The target was Immunity protein 51 from Isosphaeraceae, possibly a single domain of it: MGGEAYFVAPDACPRRSVSDHVQQLTATGYPCREEADEWGHWVVFDGLESTLNFTVEEGVAVFATFEMAVMNDPPELFDAVERAFAEAGWETGPVEEG

The starting binder was a nanobody: EVQLVESGGGVVQPGGSLRLSCVASRIPSKPPVMAWYRQTPGNQRDWLATISDTGLKVYADSVKGRFTVSRDNAKNTVYLQMNSLRPEDTALYYCRDQAFKYWGQGTLVTVSS

Residues are numbered sequentially along each chain, not by an antibody scheme. Every structure and outcome here came from computation, and no affinity was measured.

The site was a face of strands with neighbouring loops. The binder's CDR1 and CDR2 lay against target Tyr6 and Phe63, while CDR3 reached target Asp37, Trp39, Trp42 and Asn53. From the framework, Trp47 rested on target Thr55, Glu57 and Val62, and Trp103 on target Glu38 and Trp39. Each step made substitutions in the baseline, the best binder so far.

## Step 1: Position 33

In CDR1, Val33, which sat against target Phe63, was changed to Ala. Computed binding went down, and the model could not place the binder reliably. Alanine was probably too short to cover the aromatic ring.

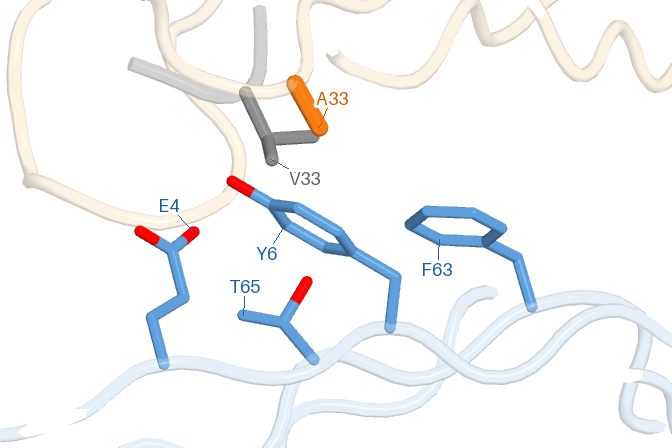
Val33 to Ala near target Tyr6, Phe63 and Thr65, with the old side chain gray, the new one orange and target residues blue. These views use one predicted model apiece and draw its polar contacts as dashes; only those that persist from model to model count as bonds in the text.

## Step 2: Positions 52 and 102

Ser52 to Glu in CDR2 came with Tyr102 to Ala in CDR3. The serine had rested on target Tyr6, and the tyrosine had grazed target Trp39. The pair ranked lower. With no dependable model of the complex, neither substitution could be singled out.

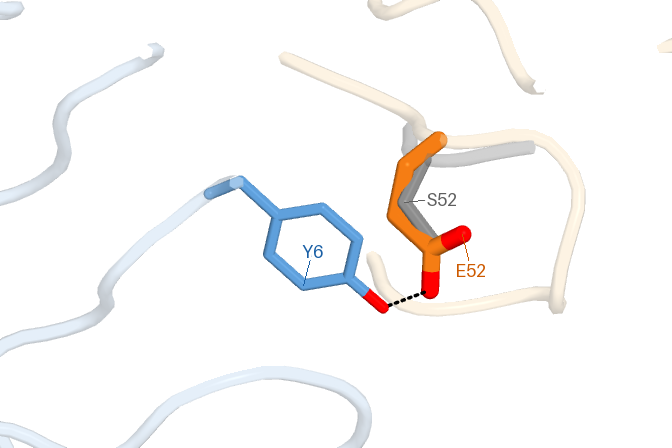
Ser52 to Glu beside target Tyr6.

## Step 3: Position 101

Lys101 to Leu replaced a CDR3 residue that formed a salt bridge with target Asp37, lay along target Trp39 and Trp42, and made a backbone hydrogen bond to that Trp39. The variant was far less likely to bind, by the model, and its placement was uncertain. Leucine kept the greasy character of lysine's stem, so the missing charge and reach were the likely cost.

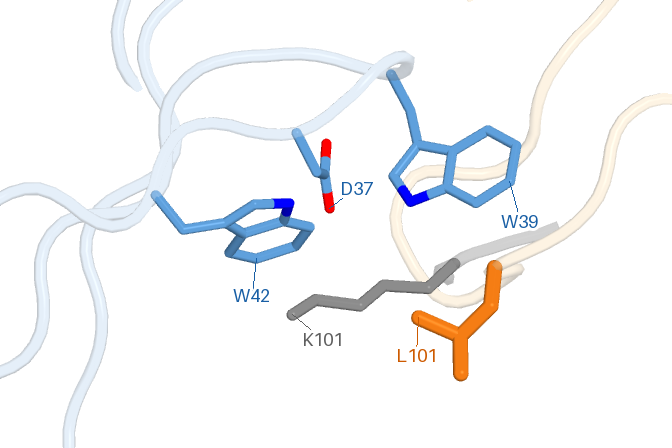
Lys101 to Leu by target Asp37, Trp39 and Trp42.

## Step 4: Positions 32 and 101

Pro32 to Lys, at a CDR1 position with no lasting contact, was paired with Lys101 to Arg, beside target Asp37, Trp39 and Trp42. The design came out ahead in the prediction and became the baseline.

Arg101 kept the salt bridge and the tryptophan packing, while Lys32 lay against target Glu4. Binder Arg26 gained a salt bridge to that glutamate, and Val33 reached target Tyr6. Positive charge plausibly suited both acidic patches, though the credit could not be divided.

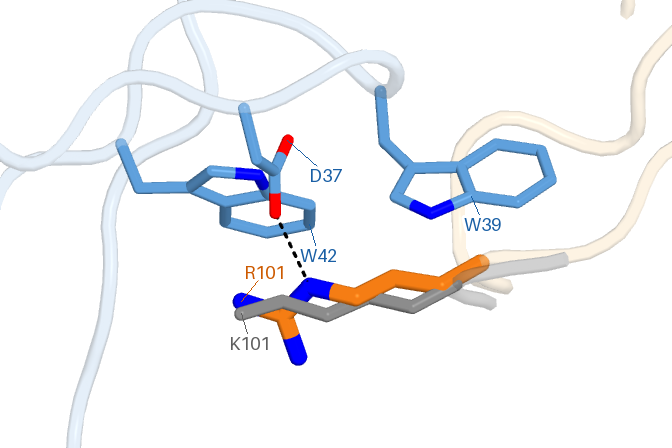
Lys101 to Arg by target Asp37, Trp39 and Trp42.

## Step 5: Position 52

Ser52, now hydrogen-bonded to target Tyr6 as well as resting on it, was changed to Gly. Computed binding was about level, and the baseline stayed. Glycine hardly reached the ring, but binder Asp53 gained a hydrogen bond to it, perhaps making up the loss.

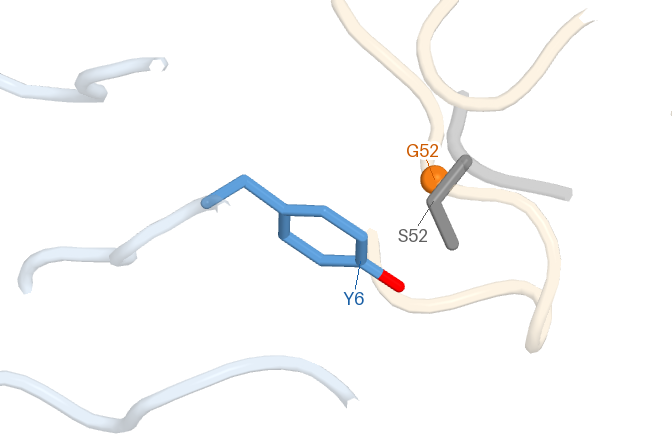
Ser52 to Gly beside target Tyr6.

## Step 6: Position 52

Ser52 to Phe put a ring in place of the hydroxyl that bonded to target Tyr6. The variant ranked much lower. Phe52 packed against target Tyr6 and Phe63, but binder Val33 lost its hold on both, suggesting that the bulky ring crowded out its neighbour.

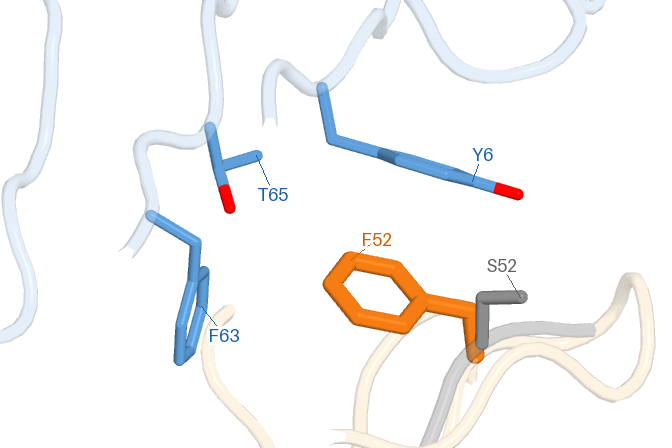
Ser52 to Phe among target Tyr6, Phe63 and Thr65.

## Step 7: Position 96

Arg96 to Leu altered a CDR3 residue that lay on target Trp39 and hydrogen-bonded to its backbone. Computed binding fell. Leucine kept the packing but could not supply the bond, which may have steadied the whole binder: the salt bridge from Arg26 to target Glu4 also disappeared.

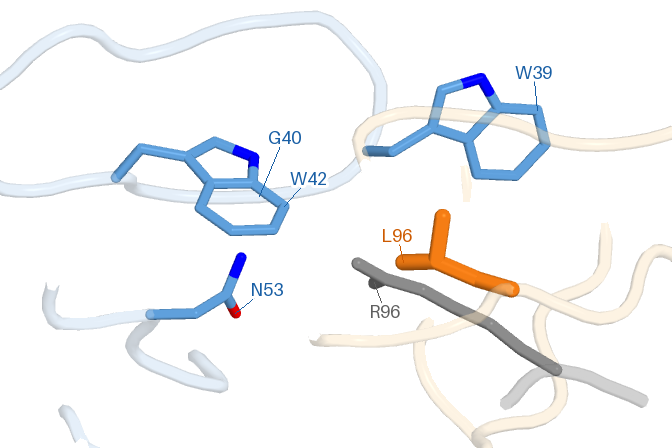
Arg96 to Leu near target Trp39, Trp42 and Asn53.

## Step 8: Positions 50, 101 and 102

This step combined Thr50 to Lys in CDR2, Arg101 to Gly and Tyr102 to His. The threonine had touched target Phe63, the arginine had held target Asp37, Trp39 and Trp42, and the tyrosine had brushed Trp39. The design came out far behind in the prediction, with no trustworthy placement. Losing the arginine was a plausible cause, given step 3, but was not isolated.

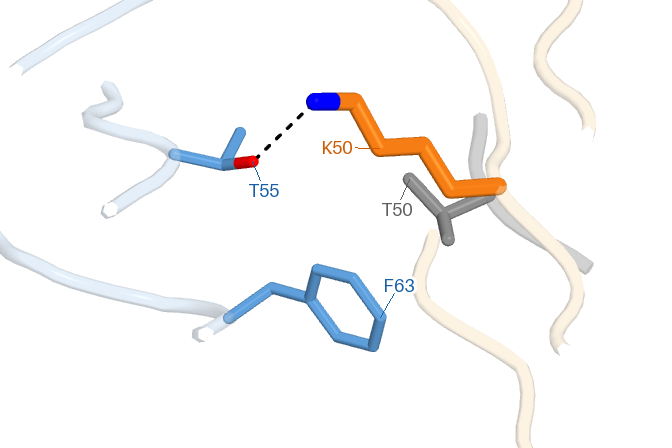
Thr50 to Lys near target Thr55 and Phe63.

## Step 9: Position 99

In CDR3, Ala99, which only skimmed target Glu4 and Glu67, was changed to Phe. The variant was more likely to bind, by the model, and became the baseline. The ring packed against target Glu4, Thr65 and Glu67, apparently filling space that alanine had left open. Even acidic residues offer carbon stems for a ring to lie on.

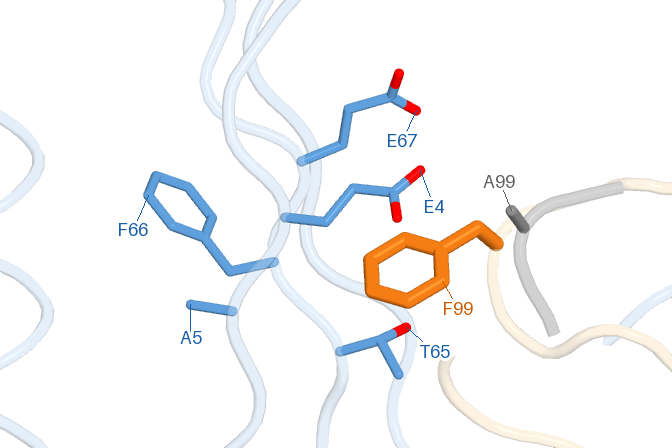
Ala99 to Phe among target Glu4, Thr65 and Glu67.

## Step 10: Positions 26, 96 and 98

Arg26 to Lys, Arg96 to Lys and Gln98 to His came together. The old residues had bonded to target Glu4, the Trp39 backbone and Thr55, respectively. Computed binding dropped sharply.

His98 kept its hydrogen bond and added packing on target Phe63 and Thr65, but neither lysine preserved the arginine's bond. Arginine's longer reach and broader hydrogen-bonding group may have mattered more than charge alone, although the histidine could also have contributed.

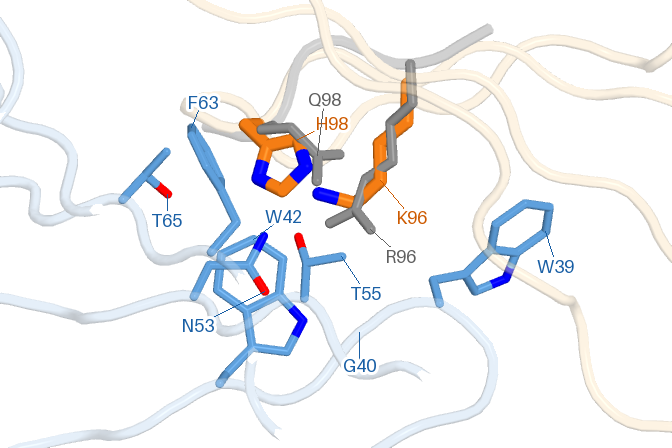
Gln98 to His and Arg96 to Lys near target Trp39, Thr55, Phe63 and Thr65.

## Step 11: Position 102

Tyr102, in only glancing contact with target Trp39, was changed to Val. The variant ranked lower. Valine touched just as lightly, but binder Trp103 lost its hydrogen bond to the backbone of target Glu38. The tyrosine may therefore have helped position the end of CDR3.

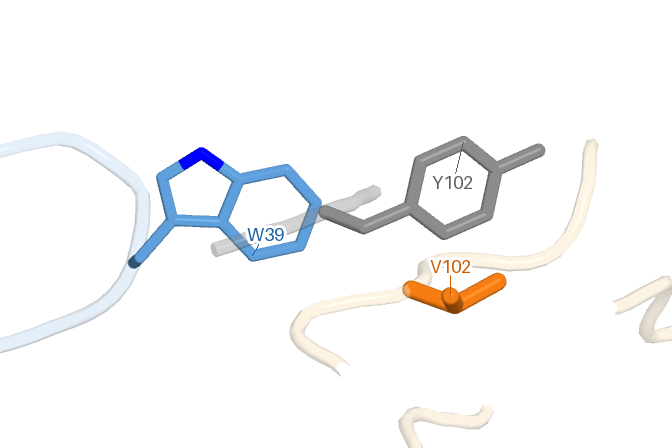
Tyr102 to Val beside target Trp39.

## Step 12: Position 52

Ser52 to Lys placed a long, charged side chain where serine had bonded to target Tyr6. The design was much less likely to bind, by the model, which found no convincing arrangement. As with phenylalanine, there was probably too little room.

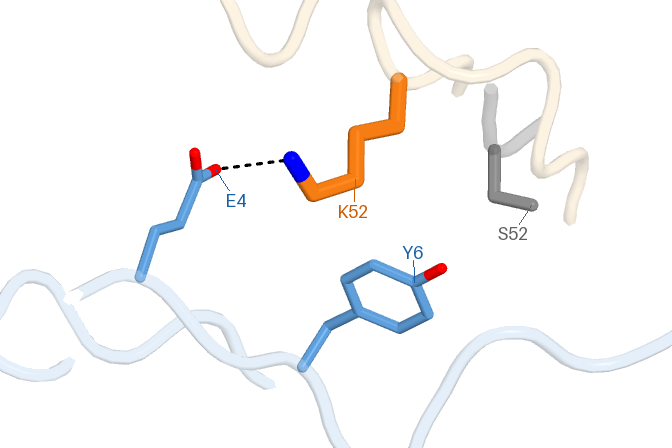
Ser52 to Lys near target Glu4 and Tyr6.

## Step 13: Position 33

Val33 to Leu enlarged a residue resting on target Tyr6, Phe63 and Thr65. The ranking was essentially unchanged, and valine was retained. Leucine held both rings but not the threonine, and gains nearby seemed to offset losses: binder Trp47 reached target Phe63 as Val58 let go of it.

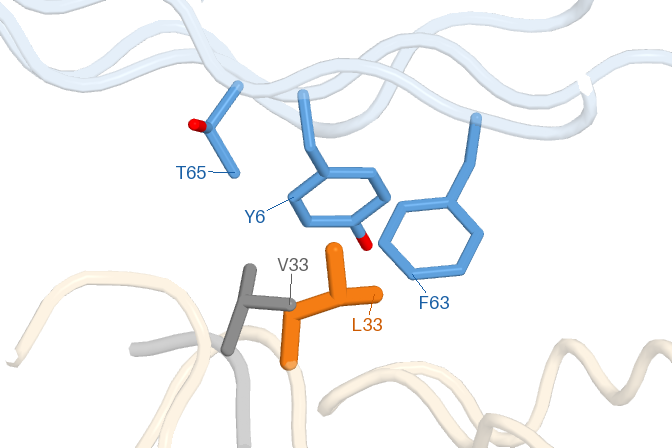
Val33 to Leu against target Tyr6, Phe63 and Thr65.

## Step 14: Position 58

In CDR2, Val58, which lay against target Phe63, was changed to Ile. Computed binding went up, giving a new baseline. Isoleucine kept that contact, and its extra carbon may have improved the fit. Elsewhere, binder Leu56 reached target Glu97 and Arg101 gained a salt bridge with target Glu35, though Arg96 stopped packing on target Trp39.

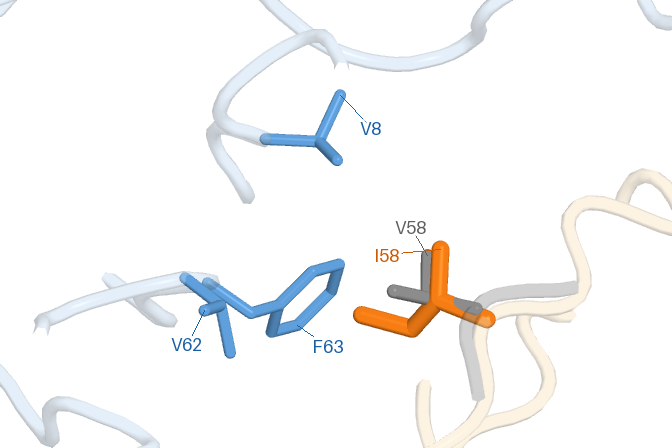
Val58 to Ile near target Val8, Val62 and Phe63.

## Step 15: Positions 99 and 101

Phe99 to Glu was paired with Arg101 to Phe. The phenylalanine had covered target Glu4 and Thr65, while the arginine had bridged to target Glu35 and lain on Trp39 and Trp42. The pair ranked far lower. Phe101 kept the tryptophan packing without the salt bridge, and Glu99 sat near the like-charged target Glu67. Both substitutions plausibly worsened the match to an acidic surface.

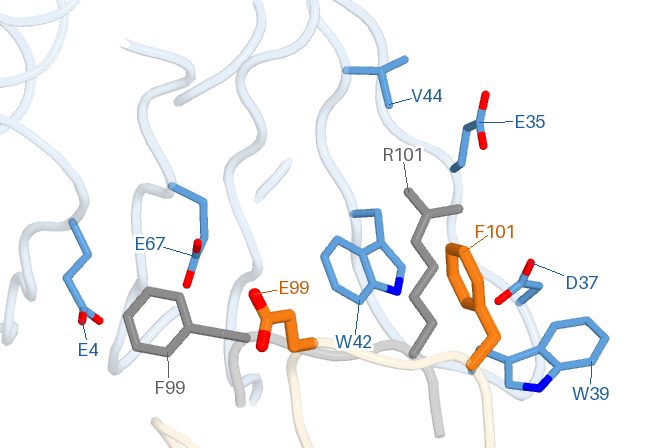
Arg101 to Phe and Phe99 to Glu near target Glu35, Trp39, Trp42 and Glu67.

## Step 16: Positions 32, 58 and 99

The substitutions were Lys32 to Asn, Ile58 to Phe and Phe99 to Asp. The lysine had bonded to the backbone of target Glu4, the isoleucine had touched target Phe63, and the phenylalanine had covered target Glu4 and Thr65. Computed binding fell steeply, and no reliable complex emerged. Another acid at 99 was one suspect, but the causes could not be separated.

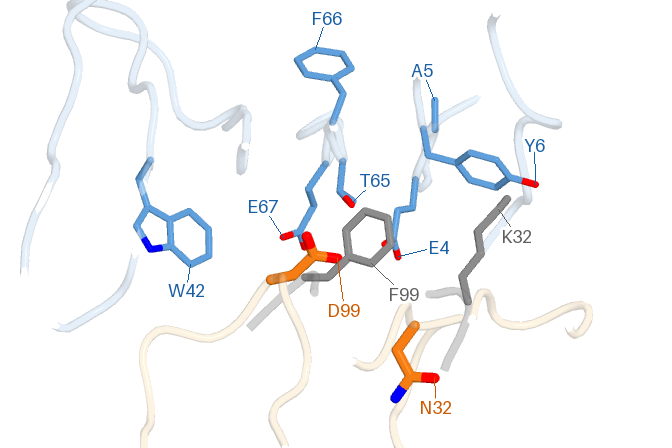
Phe99 to Asp and Lys32 to Asn near target Glu4, Thr65 and Glu67.

## Step 17: Position 56

Leu56 to Arg changed a CDR2 residue nestled against target Val8, Val95 and Glu97. The variant came out far behind in the prediction. Arginine still touched target Val8 and formed a salt bridge with target Glu91, but left the other partners. The new charge pair apparently could not replace a snug hydrophobic fit.

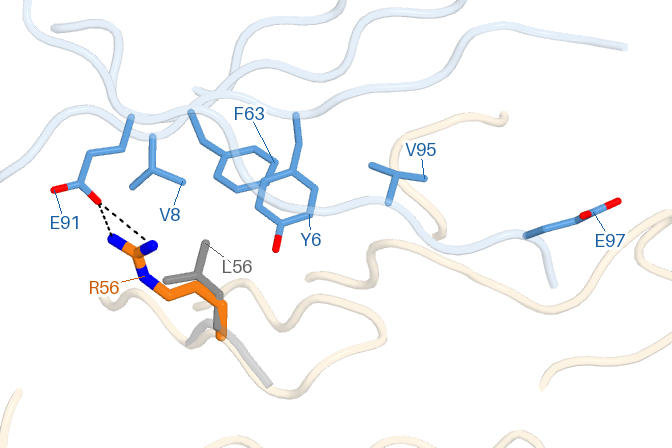
Leu56 to Arg near target Val8, Glu91, Val95 and Glu97.

## Step 18: Positions 30, 52 and 98

Lys30 to Arg in CDR1 joined Ser52 to Val and Gln98 to Glu. The lysine had no stable partner, and the serine had bonded to target Tyr6. The glutamine had bonded to target Thr55 and, through backbone hydrogen bonds, to target Asn53 and Thr65. The design ranked higher and became the baseline.

Arg30 still found no steady partner, and Glu98 kept only the backbone bonds. Val52 packed on target Tyr6 and Phe63, while binder Asp53 bonded to that tyrosine and Thr54 moved against target Val95 and Glu96. Valine may have been compact enough to add packing without crowding, but it was not tested alone.

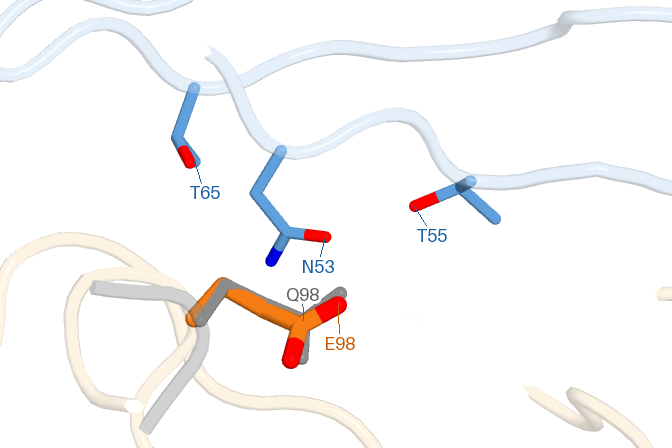
Gln98 to Glu near target Asn53, Thr55 and Thr65.

## Step 19: Positions 98 and 101

Glu98 to Leu came with Arg101 to Leu. The glutamate had made backbone bonds to target Asn53 and Thr65, and the arginine had bridged to target Glu35 and Asp37 while lying on Trp39 and Trp42. Computed binding went far down. Leu98 touched target Phe63 and Leu101 kept only target Trp42. The polar bonds were gone, and step 3 suggested that leucine at 101 could explain much of the fall.

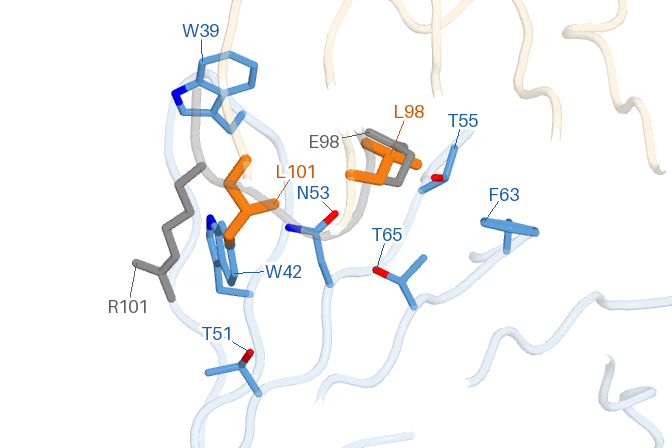
Arg101 to Leu and Glu98 to Leu near target Trp39, Trp42, Asn53 and Phe63.

## The resulting design and the target's preferences

The best design was that of step 18, which ranked far above the start and had a confidently predicted interface. It carried Lys30 to Arg, Pro32 to Lys, Ser52 to Val, Val58 to Ile, Gln98 to Glu, Ala99 to Phe and Lys101 to Arg.

Its sequence was: EVQLVESGGGVVQPGGSLRLSCVASRIPSRPKVMAWYRQTPGNQRDWLATIVDTGLKIYADSVKGRFTVSRDNAKNTVYLQMNSLRPEDTALYYCRDEFFRYWGQGTLVTVSS

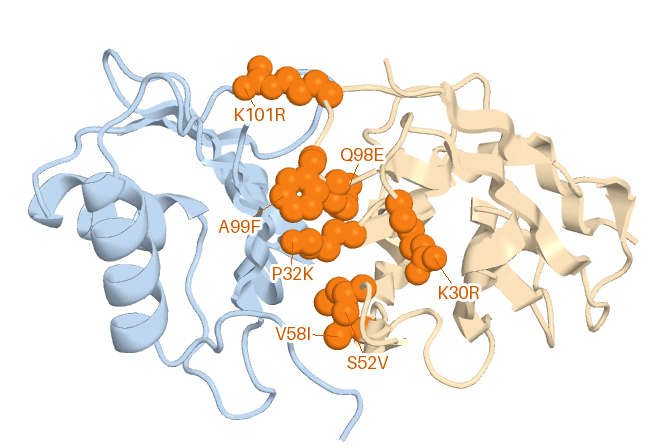
The whole final complex, with the target pale blue, the binder pale orange and side chains that differ from the start as orange spheres.

The predictions favored a long, positive side chain at binder position 101, able to lie along target Trp39 and Trp42 and reach Glu35 and Asp37. They also favored keeping Arg96 for the target Trp39 backbone, Arg26 and Lys32 by target Glu4, and Tyr102 as a likely support for CDR3.

On the strands, the preference was for hydrophobic residues of fitting size: Val or Leu at 33, Ile at 58 and a compact residue at 52 around target Tyr6 and Phe63, Leu56 against target Val8 and Val95, and Phe99 over target Glu4 and Thr65. Isolated gains supported only Ile58 and Phe99, since the other retained substitutions arrived in groups.

The predictions disfavored uncharged residues at 101, long or bulky ones at 52, alanine at 33, arginine at 56 and leucine at 96. Acids at 99 and lysines at 26 and 96 also looked best avoided, though they were tried only alongside other substitutions.